Scientist: How does this starting design, a 66-residue minibinder, sit on the pyrimidine 5'-nucleotidase YjjG from Anaerostipes?

Target: MAILFDVDDTLYDVSIPFCSACDKVFKEKYSIPSIDLFLAGRIHDIPVVDRIRKAFSKFGIQITESEVMEFHEVYRGEQTKITLTEGMKNVLEFCRQEGIFTGIITNGFSRAQWNKVKSLHLEEWIPRSHIIVSGDEGVRKPDPGIFKLAEQRFGLDMKDTWFIGDTYATDICGAIAAGWKSIWLNRRQDILPDGKTSPDYTVSDEEGLLNILLSK

Starting binder: MTDKDRFTNGVEFIIELLESAIFYMDRSLKAGKGMNGIPLTQDQYDSMADAKDEAIAAKKAALKLL

Folding the sequences together gives this model.
């Protein structure tokens, strides 16, 4: 049995650094609560760089290019201050105690994702050699090629390999396309798109995730 | 934050803008329609395909700055 994880909004709560950055850049200029911007910006079918502008437009506000640039710079700084959720710490500890192979497949720039690995202290549970960053490899989720790269690198049996992630369009879709088993950690209660293949399991939190792992 | 960090953040932001441009051009080409919903002429389609290829090349070049 092997279990690989996404990082963003799977191992930690993305809303925390996001809202902190919104508070630093926008709180004195706009009256919109930062959590409302976070929720309005959960738009998976447009580029990440466009999401903050789109979030503000839902409240009738056009922010400037300079404000978008400032937000992105501050947000990257806030991402260095992240911590594991308590639930995910318990999941990783369970995997370590059971001798379960663990790894990571994460989308993003090499520097950004490795800074997150460092900030989360992931090496206490998951060796650096088990961590794949799309920015290092030139291929990203949902392309099954990054999953097949992990298979080859770690000697994984796809029939006994699980991917756990929060985003259907990248994590679950990519895992299914690679022939892996999948657990959708659907914290944000996203709707499964019509006509899409269901994951093997869907859970809303780490307690549900740990219960599935205990049943194996 | 170091000067190297500021430079790298700026390059990453430029790459994200190129990714956005590529995304919208690709969506228009696949739909055969401009963002206004009006069908592309063959010349508009060909020019947009060329522009998308140039944006992809620019992204590849910008990645070398990281």
């Amino acid at each position: 049995m092997a279990i690989l994880f996404d990082v963003d909004d799977t191992l930690y709560d993305v809303s925390i650094p996001f809202c902190s950055a919104c508070d630093k850049v926008f709180k004195e200029k706009y009256s919109i609560p930062s959590i409302d911007l976070f929720l309005a910006g959960r738009i998976h079918d447009i580029p990440v760089v466009d999401r903050i502008r789109k979030a503000f437009s839902k409240f009738g506000i056009q922010i400037t290019e300079s404000e978008v640039m400032e937000f992105h710079e501050v947000y990257r700084g806030e991402q260095t201050k992240i911590t594991l959720t308590e639930g995910m710490k318990n999941v990783l500890e369970f995997c370590r105690q059971e001798g379960i192979f663990t790894g990571i497949i994460t989308n993003g720039f090499s520097r950004a994702q490795w800074n997150k690995v460092k900030s989360l202290h992931l090496e206490e549970w998951i060796p650096r050699s088990h961590i794949i960053v799309s920015g290092d490899e030139g291929v990203r989720k949902p392309d099954p090629g990054i999953f097949k790269l992990a298979e080859q690198r770690f000697g994984l049996d796809m029939k006994d390999t699980w991917f756990i992630g929060d985003t259907y369009a990248t994590d679950i879709c990519g895992a299914i396309a690679a022939g892996w088993k999948s657990i959708w950690l659907n914290r944000r209660q996203d709707i499964l798109p019509d006509g899409k293949t269901s994951p093997d399991y869907t859970v809303s939190d780490e307690e549900g995730l740990l219960n599935i792992l205990l049943s194996k | 934050m170091t000067d190297k960090d500021r430079f790298t953040n700026g390059v990453e932001f430029i790459i994200e803008l190129l990714e956005s441009a590529i995304f919208y051009m690709d969506r228009s080409l696949k739909a055969g329609k401009g963002m206004n919903g009006i069908p592309l002429t063959q010349d508009q389609y060909d020019s947009m395909a060329d522009a998308k290829d140039e944006a992809i090349a620019a992204k590849k070049a910008a990645l070398k700055l990281l």

Colleague: Mostly through its first helix. The binder's Asp5, Glu12 and Glu16 form salt bridges at the target's Arg76 and Arg111, Phe13 occupies a largely hydrophobic patch, and Phe23 and Tyr24 rest against the target's Pro47. The structures and binding effects, however believable, are all computed rather than measured.

Scientist: What does F13N do? The binder's Phe13 touches the target's Val49, Val68, Met69 and His72.

Colleague: It is predicted to bind worse, and no reliable placement emerges. A small polar amide probably cannot replace the ring on that greasy surface.

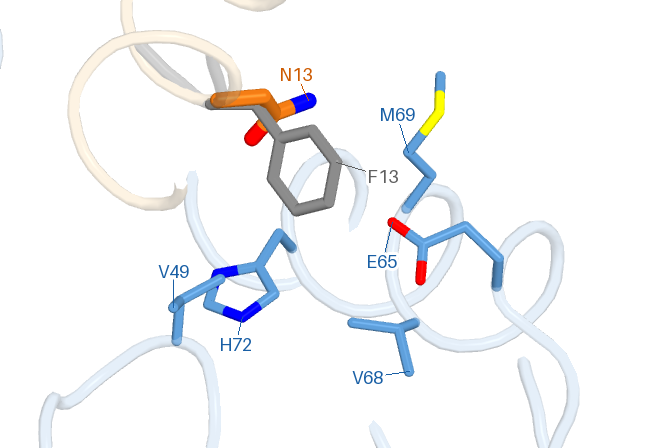
F13N overlaid on the earlier pose near Val49, Val68, Met69 and His72, with the old side chain gray, the new one orange and target residues blue. These views use one predicted model apiece and draw its polar contacts as dashes; the text goes by what most predictions agree on, which may be fewer bonds.

Scientist: And M1Y with E16I? Met1 grazes the target's Glu73, while Glu16 contacts its Val49 and Phe109 and pairs with Arg76.

Colleague: The score is about level, so the starting design stays. Tyr1 hydrogen-bonds to the target backbone at Glu73 and Gly77. Ile16 keeps the nonpolar contacts without the salt bridge, so gains and losses may cancel.

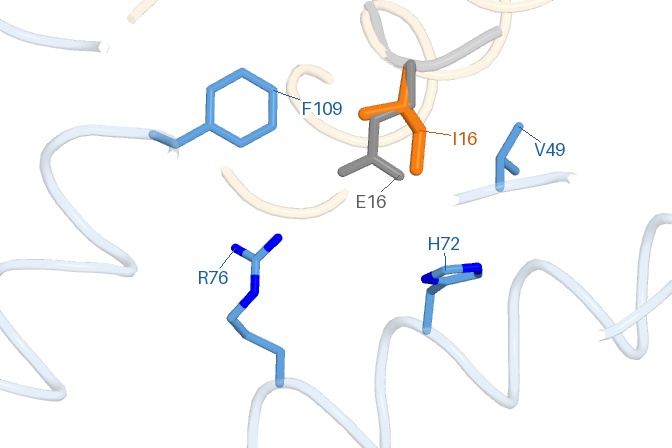
E16I beside the target's Val49, Arg76 and Phe109.

Scientist: What about T8L, where threonine lies against the target's Arg111?

Colleague: The modelled interface improves greatly, making this the best design so far. Leu8 also meets Arg111, and probably covers the arginine's hydrocarbon stem better. The binder's Asn9 gains a hydrogen bond to the target's Glu73, although its Lys59 now approaches the like-charged Arg140.

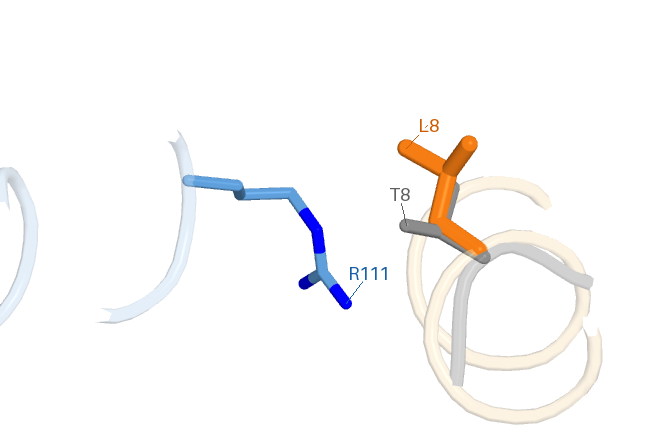
T8L next to the target's Arg111.

Scientist: With Leu8 in place, what of F13L and E19D? Phe13 fills its patch, and Glu19 forms a salt bridge with the target's Arg140.

Colleague: That variant is inferior by the score. Leu13 reaches Met69 and His72 but neither valine, Asp19 has no lasting contact, and Asn9 loses Glu73. Either shortened side chain could be responsible.

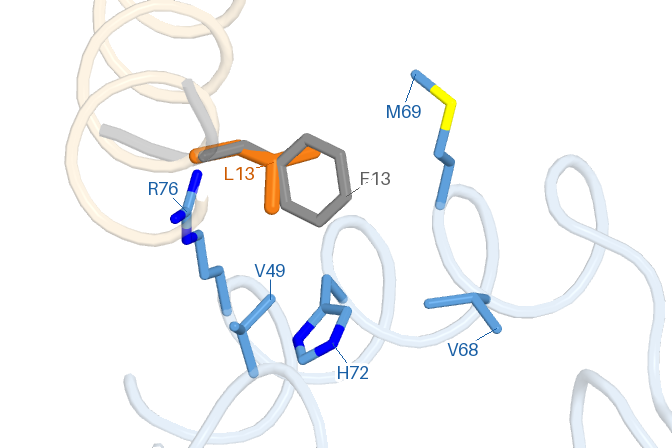
F13L among the target's Val49, Val68, Met69 and His72.

Scientist: Take D5E with F13A. Asp5 pairs with the target's Arg111, and Phe13 again starts in its patch.

Colleague: The pair is predicted to destabilize the complex severely, leaving the pose uncertain. I suspect the space vacated by the ring, since D5E preserves charge, but the effects aren't separated.

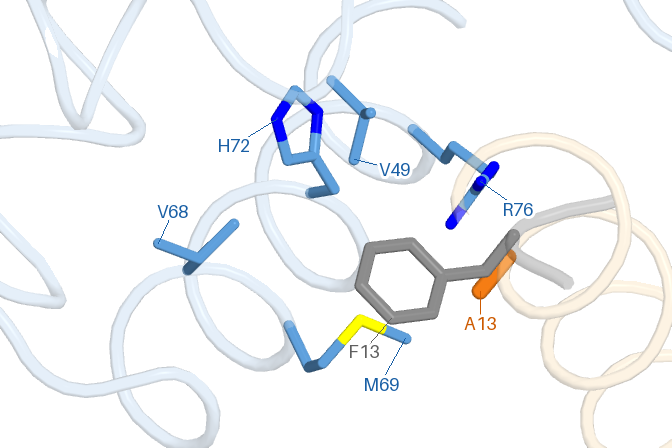
F13A facing the target's Val49, Val68, Met69 and His72.

Scientist: Suppose F13L comes with F23N, whose phenylalanine covers the target's Ile46 and Pro47?

Colleague: The modelled interface deteriorates. Leu13 again misses the valines, and Asn23 only brushes Pro47 and Asp50. The binder's Ser20 and Tyr24 leave Pro47 and Asn9 loses Glu73, while Glu16 picks up Pro47 and the Val48 backbone. Reduced nonpolar coverage is a likely cause.

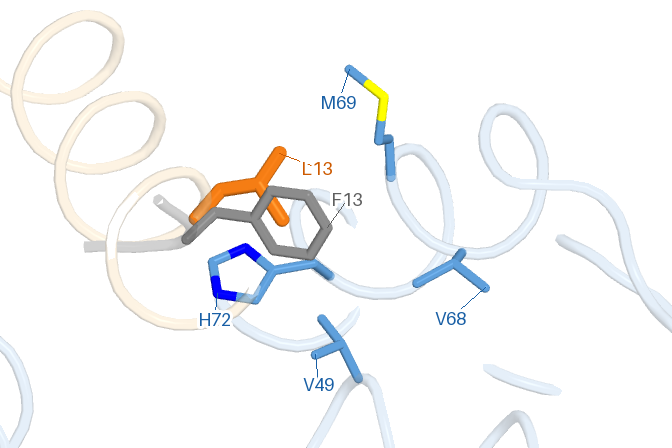
F13L with the target's Val49, Val68, Met69 and His72.

Scientist: And E16R with F23N? Glu16 pairs with the target's Arg76, and Phe23 lies over Ile46 and Pro47.

Colleague: It is predicted to bind far worse than the best design so far, with no dependable pose. Arg16 would bring positive charge close to Arg76, and losing the ring at 23 may add to the cost.

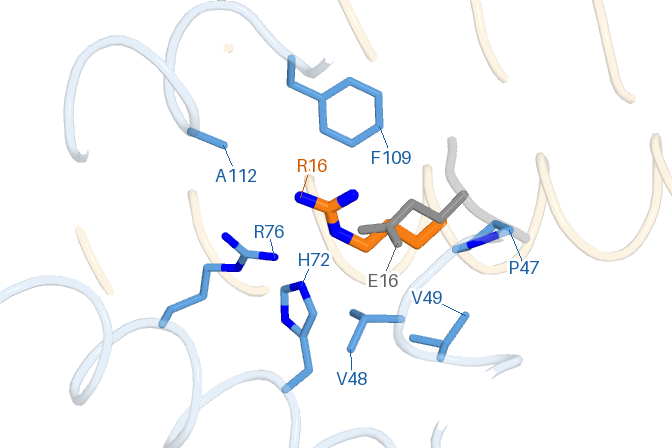
E16R near the target's Val49, Arg76 and Phe109.

Scientist: How does N9D fare alone? Asn9 hydrogen-bonds to the target's Glu73 and Arg111.

Colleague: It is inferior by the score. Asp9 gains salt bridges to Arg76 and Arg111, but both it and the binder's Met1 lose Glu73. A neutral amide can serve acidic and basic neighbors alike, whereas aspartate probably repels the glutamate.

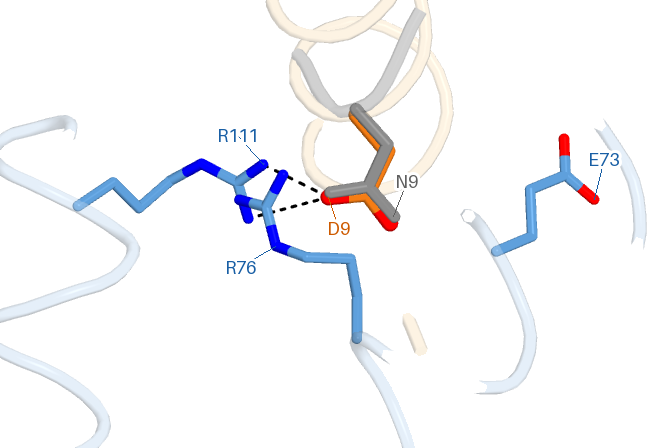
N9D among the target's Glu73, Arg76 and Arg111.

Scientist: What if N9D, replacing that same amide, comes with E12F? Glu12 bridges the target's Arg76 and Arg111 and touches Phe109.

Colleague: The modelled interface deteriorates sharply, and the binder's position becomes unclear. The drop exceeds that for N9D alone, suggesting that the arginines need the acid at 12.

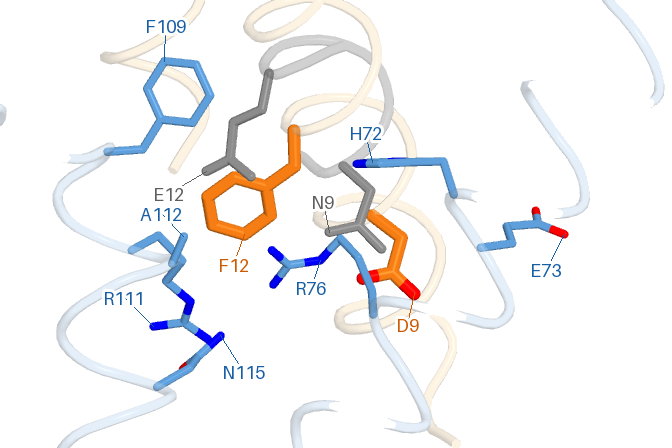
E12F and N9D near the target's Glu73, Arg76, Phe109 and Arg111.

Scientist: Then E12Y with L66I? Glu12 holds those arginines, and the terminal Leu66 touches the target's Phe109.

Colleague: This variant is far inferior by the score and has no trustworthy pose. Tyrosine's hydroxyl presumably cannot substitute for the charge, though L66I's share is unknown.

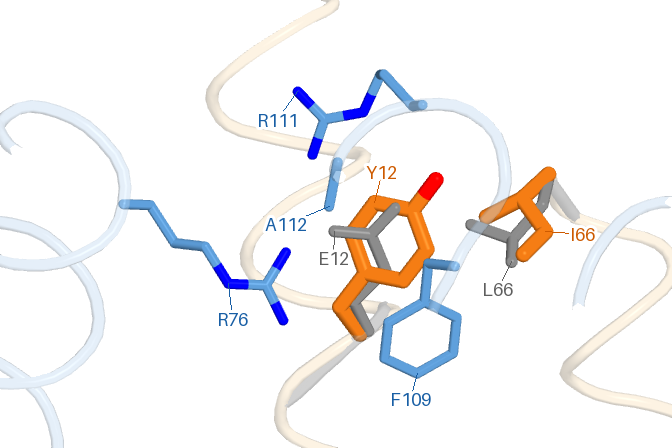
E12Y and L66I overlaid on the earlier pose beside the target's Arg76, Phe109 and Arg111.

Scientist: What happens with E12F and F13I, changing both the arginines' partner and the ring against Met69 and His72?

Colleague: They are predicted to destabilize the complex greatly, and no convincing arrangement appears. The salt bridges and the broad aromatic surface go together, so both losses may matter.

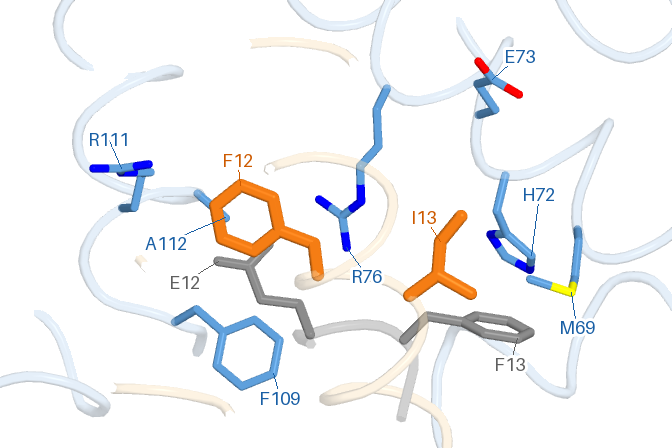
F13I and E12F near the target's Met69, His72, Arg76 and Arg111.

Scientist: How about L8V with I15D? Leu8 leans on the target's Arg111, and Ile15 on its Phe109.

Colleague: The variant is predicted to bind much worse, with its placement unresolved. Valine has less reach and suits helices less well, while aspartate would put charge against an aromatic face. Either could explain it.

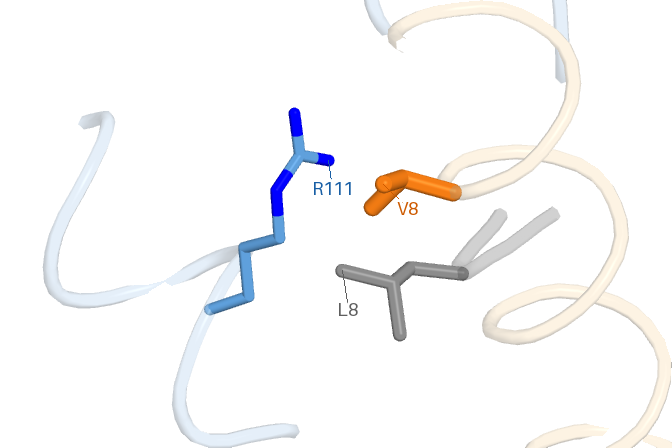
L8V beside the target's Arg111.

Scientist: And M1I with E16D? Met1 rests on the target's Glu73, and Glu16 meets Val49, Phe109 and Arg76.

Colleague: The modelled interface is essentially unchanged, so neither is kept. Ile1 only skims Glu73. Asp16 retains Val49 and Phe109 without the salt bridge, again suggesting that this bridge is dispensable.

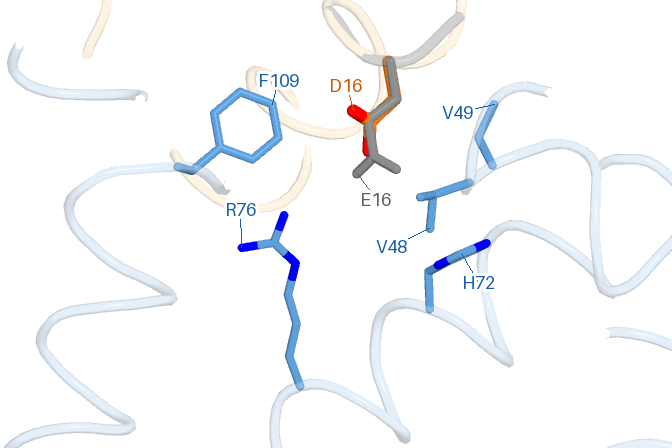
E16D near the target's Val49, Arg76 and Phe109.

Scientist: What do A31K and I38G do? Neither binder residue has a stable contact with the target.

Colleague: Predicted binding stays about the same, and they aren't carried forward. The replacements also stay clear of the target. Lys59 is no longer close to Arg140, with no evident benefit.

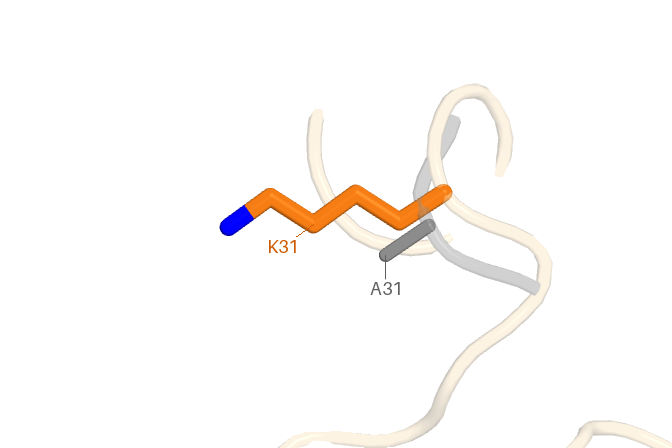
A31K, with no target residue close enough to draw.

Scientist: Consider I15V, at the isoleucine touching the target's Phe109.

Colleague: The score hardly moves, so Ile15 stays. Valine still reaches Phe109, although the binder's Phe23 loses Ile46. A smaller hydrophobic side chain seems sufficient here.

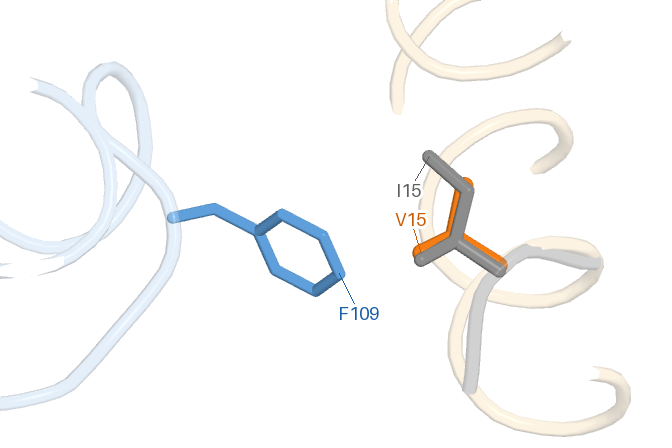
I15V against the target's Phe109.

Scientist: What about M35K and Q44E, in a binder loop and the second helix? Neither original residue holds the target.

Colleague: The variant is superior by the score and becomes the best design so far. Neither Lys35 nor Glu44 makes a steady contact, so the interface doesn't explain the gain.

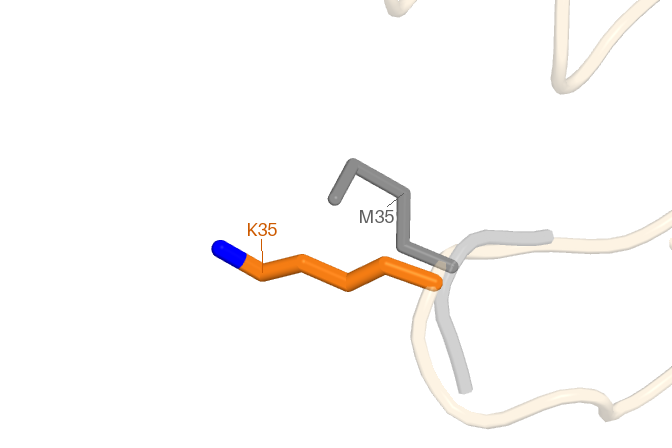
M35K, with no target residue within drawing range.

Scientist: On that background, what of E16L with L66I? Both original residues touch the target's Phe109, and Glu16 also meets Val49 and Arg76.

Colleague: They are predicted to stabilize the complex, and both are kept. Leu16 lies against Val49 and Phe109, and Ile66 retains Phe109. Leucine may suit those nonpolar neighbors while favoring the helix more than isoleucine does, but neither mutation is isolated.

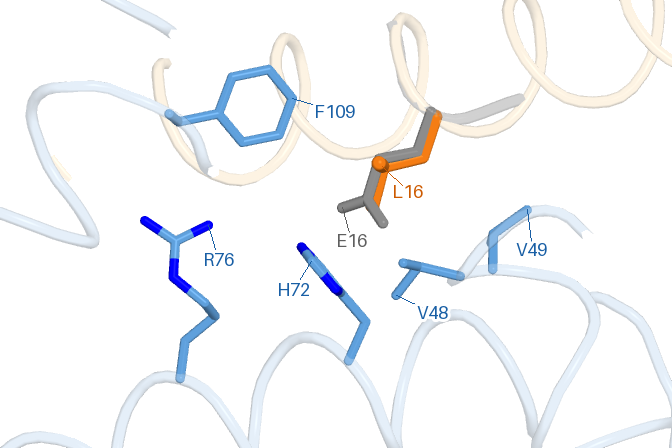
E16L beside the target's Val49, Arg76 and Phe109.

Scientist: Which design is best overall?

Colleague: That last variant, carrying T8L, E16L, M35K, Q44E and L66I. It is predicted to bind far better than the start, with a confidently modelled interface.

Final binder: MTDKDRFLNGVEFIILLLESAIFYMDRSLKAGKGKNGIPLTQDEYDSMADAKDEAIAAKKAALKLI

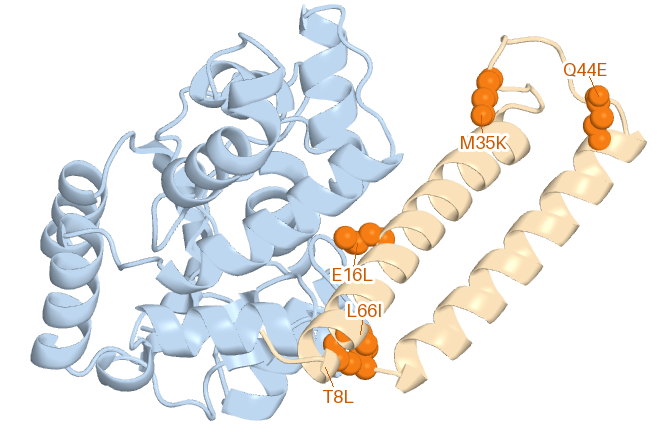
The final complex, with the target pale blue, the binder pale orange and side chains that differ from the start as orange spheres.

Scientist: So what does this target want from a binder?

Colleague: The predictions favor a helix with Phe13 in the Val49, Val68, Met69 and His72 patch, and Glu12 between Arg76 and Arg111. Around Arg111 they favor Leu8 and a neutral Asn9, with Asp5 retained. Hydrophobic residues at binder positions 15, 16 and 66 suit the target's Phe109, although 16 also tolerates acids. The best design keeps Glu19 at Arg140, Ser20 at Asp50, and aromatic rings at 23 and 24 over Pro47, though none is tested alone.

The predictions argue against shrinking Phe13 or making position 9 acidic. From paired mutations only, they also discourage aromatics at 12, valine at 8, aspartate at 15 and arginine at 16.